The target is a SLAP domain-containing protein from Virgibacillus.

Target sequence: MQKLKFHPAWERTLSAKDRTQIESIFQDSKLSSEEQIQFTPVWQATNYKKELLITVLIHNTGKTAFTFDNQKMAYTQNGETIAESTFTLPVSIHEQTSMPWTFIFPTGSFSKKETYHSGTLAMKDF

Starting minibinder sequence: NNLTMEEKMEIVLDILEKLKEELEKEGYDVVIRVEAYPDGSSAITLYYYKDGKLAGYLEIVVR

Modelled complex:
């Protein structure tokens, strides 16, 4: 059975409102058995440093833990890939576990589209 | 040298939570966020606000 877990740092910092929102998004997520790792959008933001912040639920529906190690990732809005980067995360995602996480796309690594407020994060293989 | 990434993040959060408490005593609203950079480092950032406007931030990057 898929479980929602928060990294300890998120547990210490997450507001009750945001926790409730993430729990609701998790409950409504429709997960496929075709892919071990799937993403559900949570938030999109831009910080003071003009970096693109993409918050998602990372779903591992598989039977083994998954580690992001130089994993190529793409962010797509309205059918257009606006950002690509490789990511190594400091955490593993345990089997049958979903976890929220925020990916930072640094300035210069994305095409800014002010008219779009959401998009789709995906892993790109070699 | 012997600290894990998780141990480093805990130390940073302990420090930032103390700063958060002091800023709240001075009337600020404070948010701490945890995010990941492509290179595997984590950003743990304290943002503080007065009257709904960002007054400052402190970012600590953990490697």
């Amino acid at each position: 059975m898929q479980k929602l877990k928060f990294h300890p740092a998120w547990e210490r910092t997450l507001s009750a409102k945001d926790r409730t929102q993430i729990e609701s998004i998790f409950q409504d997520s429709k997960l496929s058995s075709e892919e071990q790792i799937q993403f559900t959008p949570v938030w999109q933001a831009t910080n003071y440093k003009k970096e693109l912040l993409i918050t998602v639920l990372i779903h591992n529906t598989g039977k083994t833990a998954f580690t992001f190690d130089n994993q190529k990732m793409a962010y797509t809005q309205n059918g257009e890939t606006i950002a690509e980067s490789t990511f190594t995360l400091p955490v593993s995602i345990h089997e049958q576990t979903s976890m929220p996480w925020t990916f930072i796309f640094p300035t210069g690594s994305f095409s800014k589209k002010e008219t779009y407020h959401s998009g789709t994060l995906a892993m790109k293989d070699f | 040298n012997n600290l894990t990434m998780e141990e480093k993040m805990e130390i940073v959060l302990d420090i930032l939570e103390k700063l958060k408490e002091e800023l709240e005593k001075e009337g600020y609203d404070v948010v701490i966020r945890v995010e990941a950079y492509p290179d595997g480092s984590s950003a743990i950032t304290l943002y503080y606000y007065k009257d709904g406007k960002l007054a400052g931030y402190l970012e600590i990057v953990v490697r």

All structures and outcomes here are computed rather than measured, with each effect drawn from a comparison of predicted interfaces.

## Step 1: E6->M

We begin in the binder's first helix with E6->M, which leaves predicted binding about the same. The glutamate hydrogen-bonds to target H7. Methionine instead rests against target H7 and P8, while binder E59 picks up a contact with target Y48. Trading a polar contact for nonpolar ones seems to come out even, so we keep the starting design.

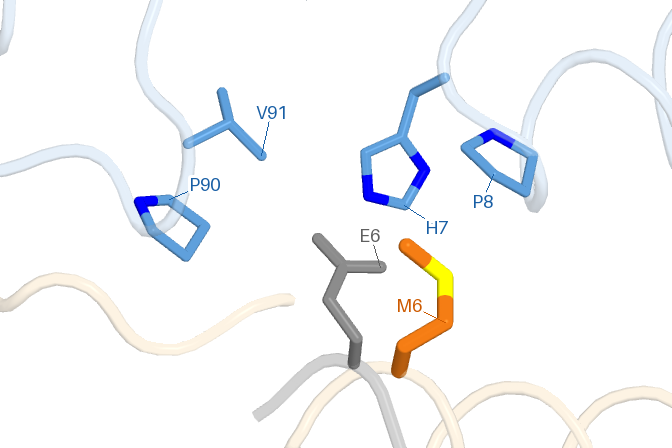
E6->M is shown near target H7, P8 and P90, with the old side chain gray, the new one orange and target residues blue. Throughout, dashed lines are the polar contacts of just the one model drawn; the text goes by what most predictions agree on, which may be fewer bonds.

## Step 2: P38->Y

Next, P38->Y is predicted to weaken binding. This proline sits in the loop after the binder's first strand, where it nestles against target F87 and P106 and makes a backbone hydrogen bond to target T88. With tyrosine, the binder cannot be placed reliably. Perhaps the site suits proline's compact, rigid ring, which we retain.

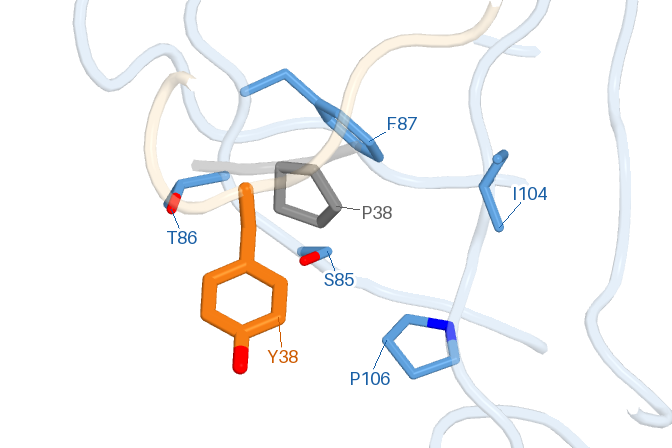
P38->Y appears beside target F87, I104 and P106.

## Step 3: V34->I and P38->N

Together, V34->I and P38->N give a poorer predicted binder, and neither is kept. V34, on the first strand, touches target A9, and isoleucine adds bulk there. Asparagine puts a polar group where proline meets target F87 and P106. Either could be responsible, and the modelled complex is too uncertain to show new contacts.

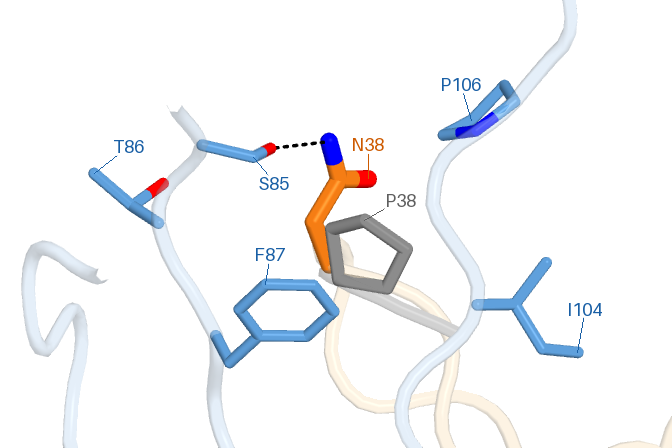
P38->N is drawn with target T86, F87 and P106.

## Step 4: D39->E and E59->K

Predicted binding weakens with D39->E and E59->K, so we drop the pair. Loop residue D39 only grazes target T88, whereas E59, on the third strand, forms a salt bridge with target K49. No dependable arrangement emerges for the variant. Lysine facing lysine suggests charge repulsion, although the loop mutation may contribute.

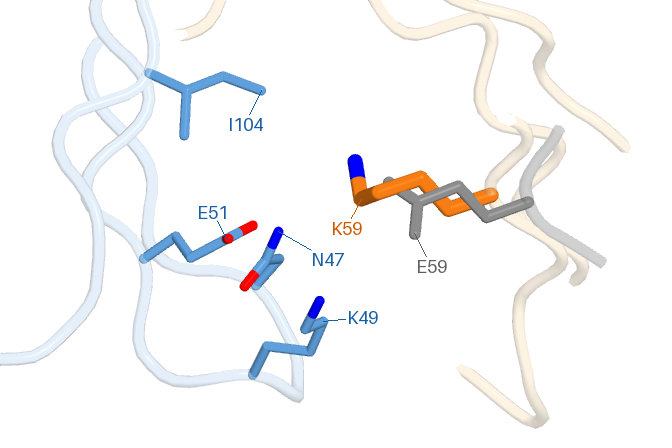
E59K's surroundings include target N47, K49 and E51.

## Step 5: V12->A and A36->S

With V12->A and A36->S, the design is a better predicted binder and becomes the best design so far. Helix position 12 has no consistent target contact before or after. On the first strand, A36 lies against target W101 and pairs its backbone with target T102 and I104. Serine preserves all of that, and its small hydroxyl adds a hydrogen bond to W101. That is an appealing explanation, but this step cannot separate the mutations.

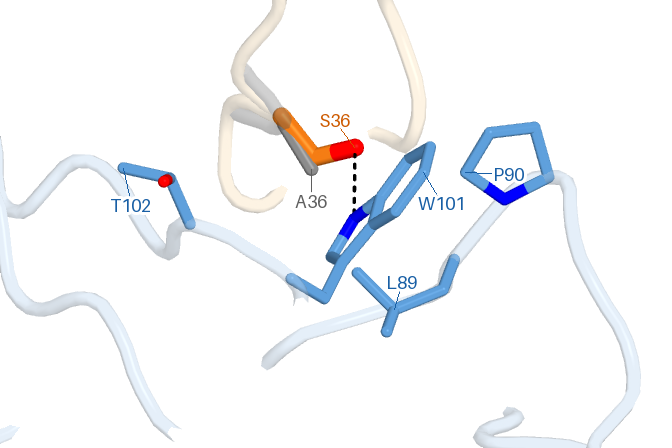
A36->S is shown among target L89, P90, W101 and T102.

## Step 6: Y37->E and P38->S

Now take Y37->E with P38->S, which is predicted to weaken binding greatly. Y37, on the first strand, hydrogen-bonds to target K49 and E51 and leans on target E51 and I104. The variant's placement is unclear, but glutamate would bring negative charge near E51, and serine would remove the proline ring from target F87 and P106. We keep neither.

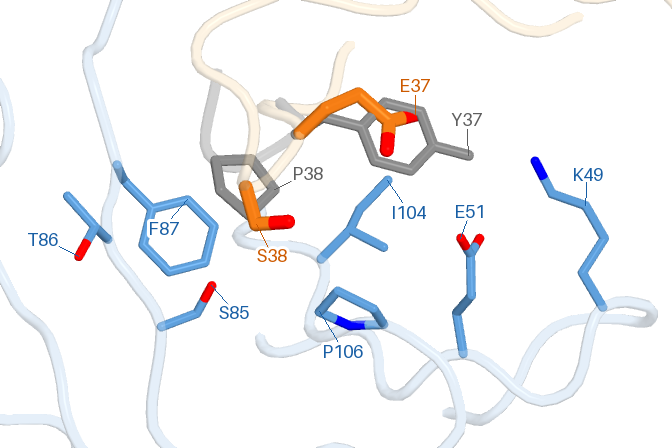
Y37->E and P38->S appear with target K49, E51, F87, I104 and P106.

## Step 7: E35->L and A43->V

The combination of E35->L and A43->V makes a much poorer predicted binder and is set aside. E35 lies across target T102 and I104, while A43, on the second strand, just brushes I104. We get no trustworthy contacts for the replacements. One possibility is that branched side chains on neighbouring strands crowd the same patch of target.

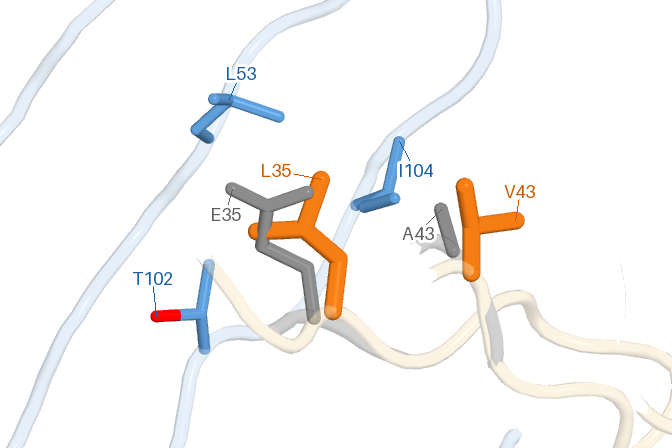
E35->L and A43->V are drawn near target L53, T102 and I104.

## Step 8: S36->K and G40->E

Predicted binding falls sharply with S36->K and G40->E, and both are discarded. These positions hold the target backbone to backbone, S36 at target T102 and I104, and G40 at target T88. The variant finds no convincing position. Long, charged side chains may prevent such a close approach, and lysine also removes the hydroxyl that bonds to target W101.

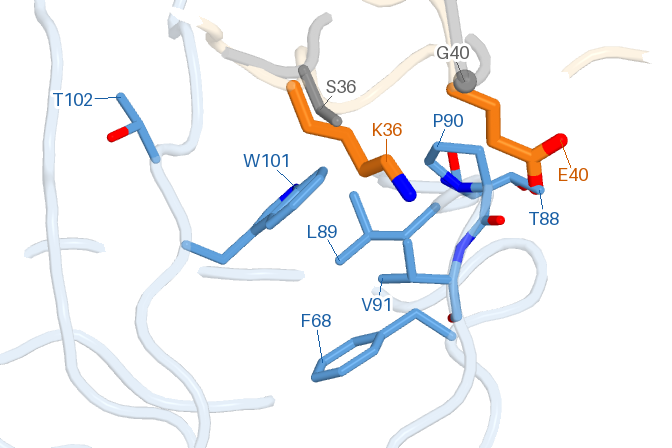
S36->K and G40->E are shown near target T88, W101 and T102, with the variant laid onto the earlier design's pose.

## Step 9: E17->Q and Y37->F

Pairing E17->Q with Y37->F yields a far poorer predicted binder, which we leave behind. Glutamine removes the charge behind helix residue E17's salt bridge to target R12. Phenylalanine keeps the ring of Y37 but lacks its hydroxyl for bonding near target K49 and E51. The modelled complex becomes unreliable, suggesting that at least one of these polar groups matters beyond its shape.

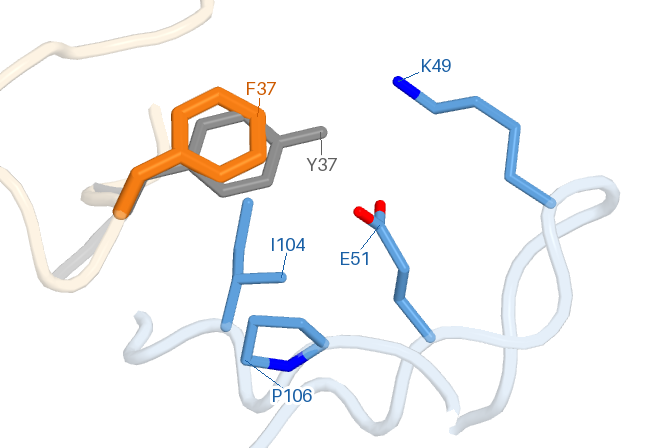
Y37->F sits beside target K49, E51 and I104.

## Step 10: D39->K

On its own, D39->K is predicted to weaken binding, so aspartate stays. Where D39 hardly reaches target T88, K39 makes a backbone hydrogen bond to target T86. Meanwhile binder P38 gains contact with target S85 but loses its backbone bond to T88. The loop appears to shift, and the new contacts may not repay that loss.

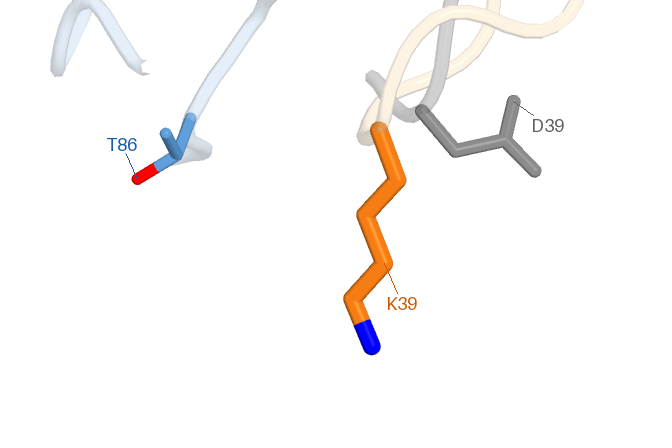
D39->K is shown with target T86.

## Step 11: L13->Y and Y37->L

When we combine L13->Y and Y37->L, predicted binding is much weaker, and neither goes forward. L13 rests on target A9 and R12, helix against helix, where tyrosine may be too large. Leucine at binder position 37 cannot supply side-chain hydrogen bonds to target K49 and E51. Without a reliable structure for the variant, both explanations remain inferences.

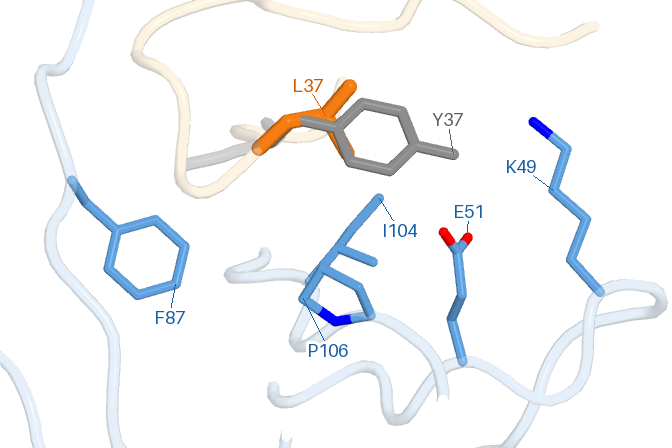
Y37->L appears among target K49, E51, F87 and I104.

## Step 12: E35->A

The single mutation E35->A is predicted to strengthen binding greatly, and it joins the best design so far. Alanine touches target T102 and I104, just as glutamate does, so the contacts alone do not explain the gain. A plausible reading is that a methyl group fits this largely nonpolar patch without the cost of partly burying a charge, letting the strands pair more comfortably.

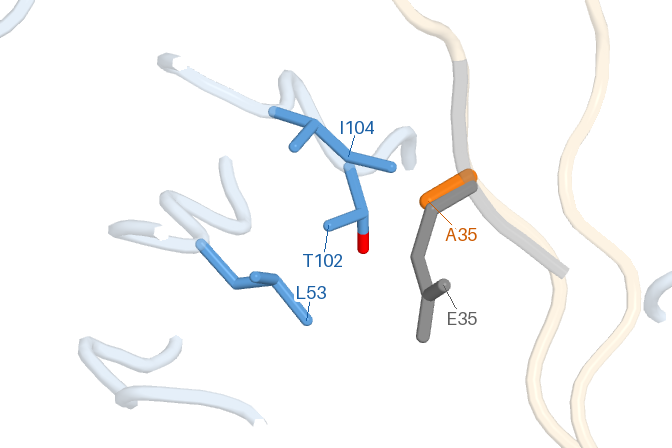
E35->A is drawn with target L53, T102 and I104.

## Step 13: E10->Y and R33->F

A much poorer predicted binder results from E10->Y with R33->F. Helix residue E10 only skims target R12, and tyrosine settles against target H7 and P8. On the first strand, R33 gives up its salt bridge to target D18, and phenylalanine meets target L53 instead. Binder V34 also loses touch with target A9. The added aromatic contacts apparently cannot offset these losses, so both mutations are dropped.

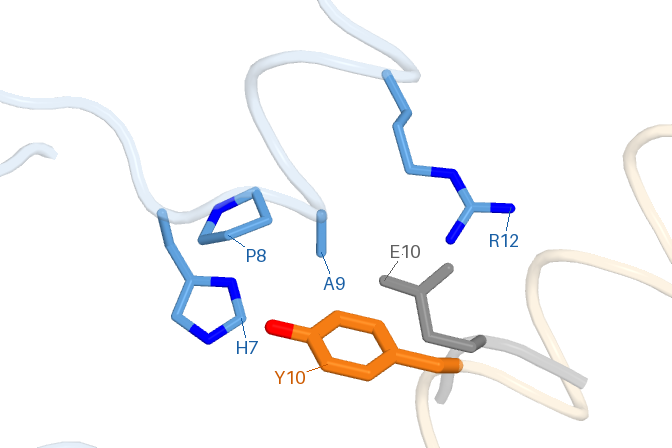
E10->Y is shown alongside target H7, P8, A9 and R12.

## Step 14: D39->W

Back in the loop, D39->W weakens predicted binding and is not retained. In place of aspartate's faint contact with target T88, tryptophan lies against target T86 and bonds to its backbone. Binder M9 moves from target H7 to P90, and binder S36 loses its packing against target W101. As with lysine, binder P38 gains target S85 but loses the T88 backbone bond. That shared pattern suggests the original loop alignment is preferable.

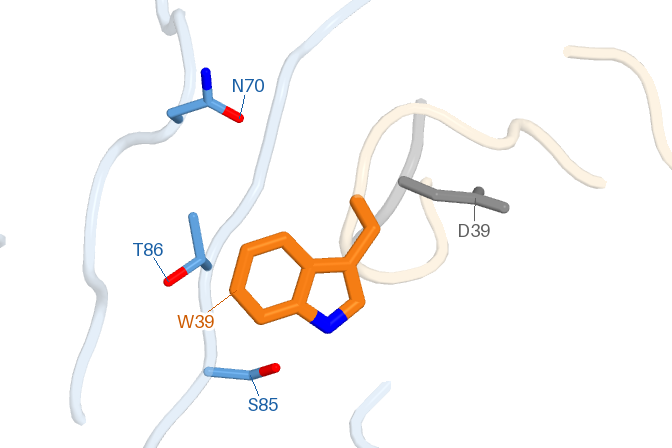
D39->W appears near target N70, S85 and T86.

## Step 15: A35->E and S36->A

Applying A35->E and S36->A is predicted to weaken binding severely, so A35 and S36 remain. These reversions return a charge to the patch at target T102 and I104 and remove the hydroxyl that bonds to target W101. The variant has no dependable placement. Since only V12->A now separates it from the start, that helix mutation seems unlikely to explain the gain in step 5 by itself.

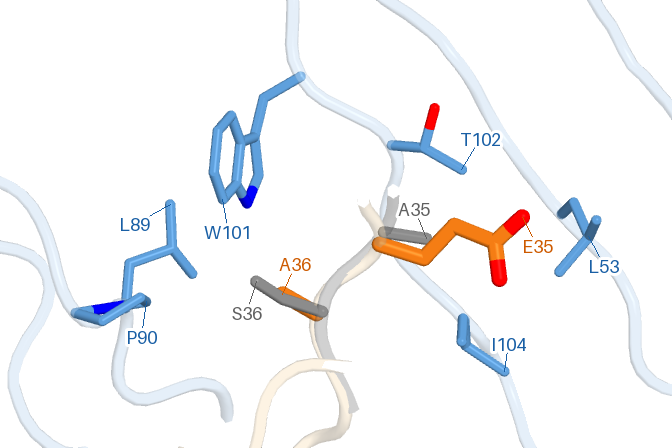
A35->E and S36->A are drawn with target W101, T102 and I104.

## Step 16: A35->L and P38->M

With A35->L and P38->M, we get a far poorer predicted binder and keep neither mutation. Leucine may overfill alanine's space against target T102 and I104, while flexible methionine replaces the proline that meets target F87 and P106. The new contacts cannot be read with confidence. Notice that leucine at 35 has a partner mutation both here and in step 7, so its own effect is unresolved.

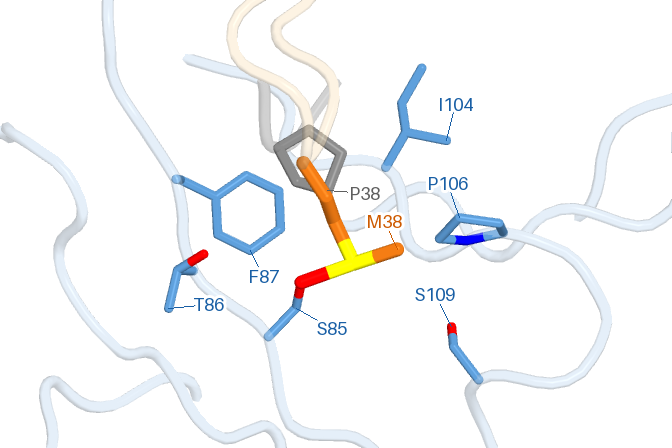
P38->M is shown near target F87, I104 and P106.

## Step 17: M9->R and S42->L

The pair M9->R and S42->L is predicted to strengthen binding, and both are carried forward. Arginine maintains methionine's contact with target H7, although binder E6 loses its hydrogen bond to that histidine. On the second strand, S42 scarcely reaches target P90, whereas leucine presses against both P90 and W101. Covering those rings with a nonpolar side chain could explain the gain, but neither mutation is tested alone.

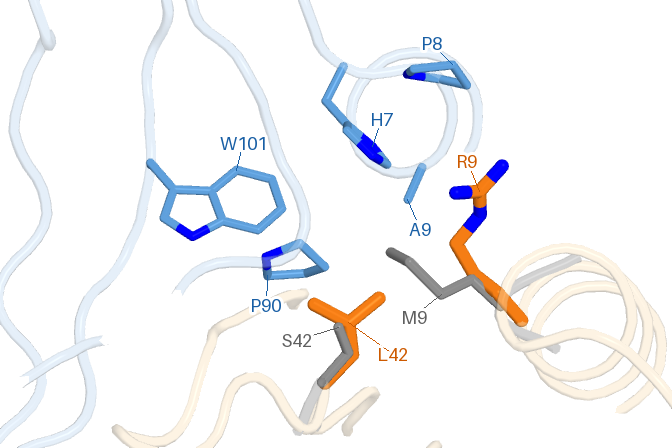
M9->R and S42->L appear with target H7, P90 and W101.

## The resulting design

The best design overall carries M9->R, V12->A, E35->A, A36->S and S42->L. It is a far better predicted binder than the start, and its interface is modelled with confidence.

Final sequence: NNLTMEEKREIALDILEKLKEELEKEGYDVVIRVASYPDGSLAITLYYYKDGKLAGYLEIVVR

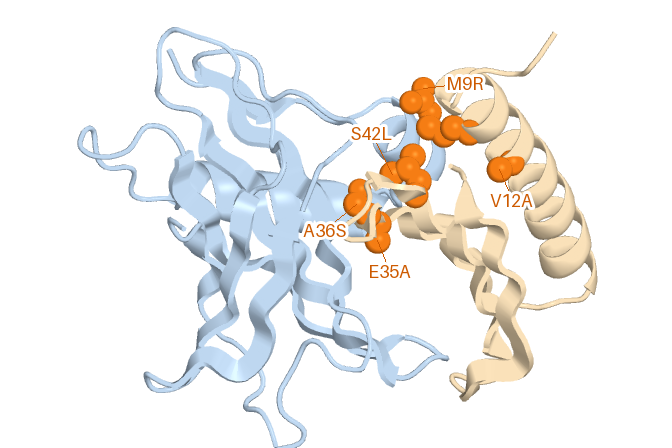
The whole final complex shows the target in pale blue and the binder in pale orange, with side chains that differ from the start as orange spheres.

So what does this target want? The predictions favor a binder strand paired closely with target T102 and I104, with small side chains at binder positions 35 and 36. Alanine at 35 is the clearest individual gain, and serine at 36 offers a hydrogen bond to target W101. Next come tyrosine at 37 for target K49 and E51, proline at 38 for target F87 and P106, and backbone bonds from binder P38 and G40 to target T88. Leucine at 42 appears to suit target P90 and W101, though its evidence is shared with binder R9.

Around that core, the favored design rests L13, I32 and V34 against the target's helical residues and matches charges: binder E10, D14 and E17 face target R12, binder R33 faces target D18, and binder E59 faces target K49.

The predictions disfavor replacing binder P38, or putting lysine or tryptophan at 39. On the less direct evidence of paired mutations, they also argue against bulky residues at 35, 36 and 40, replacing Y37, and giving up the salt bridges.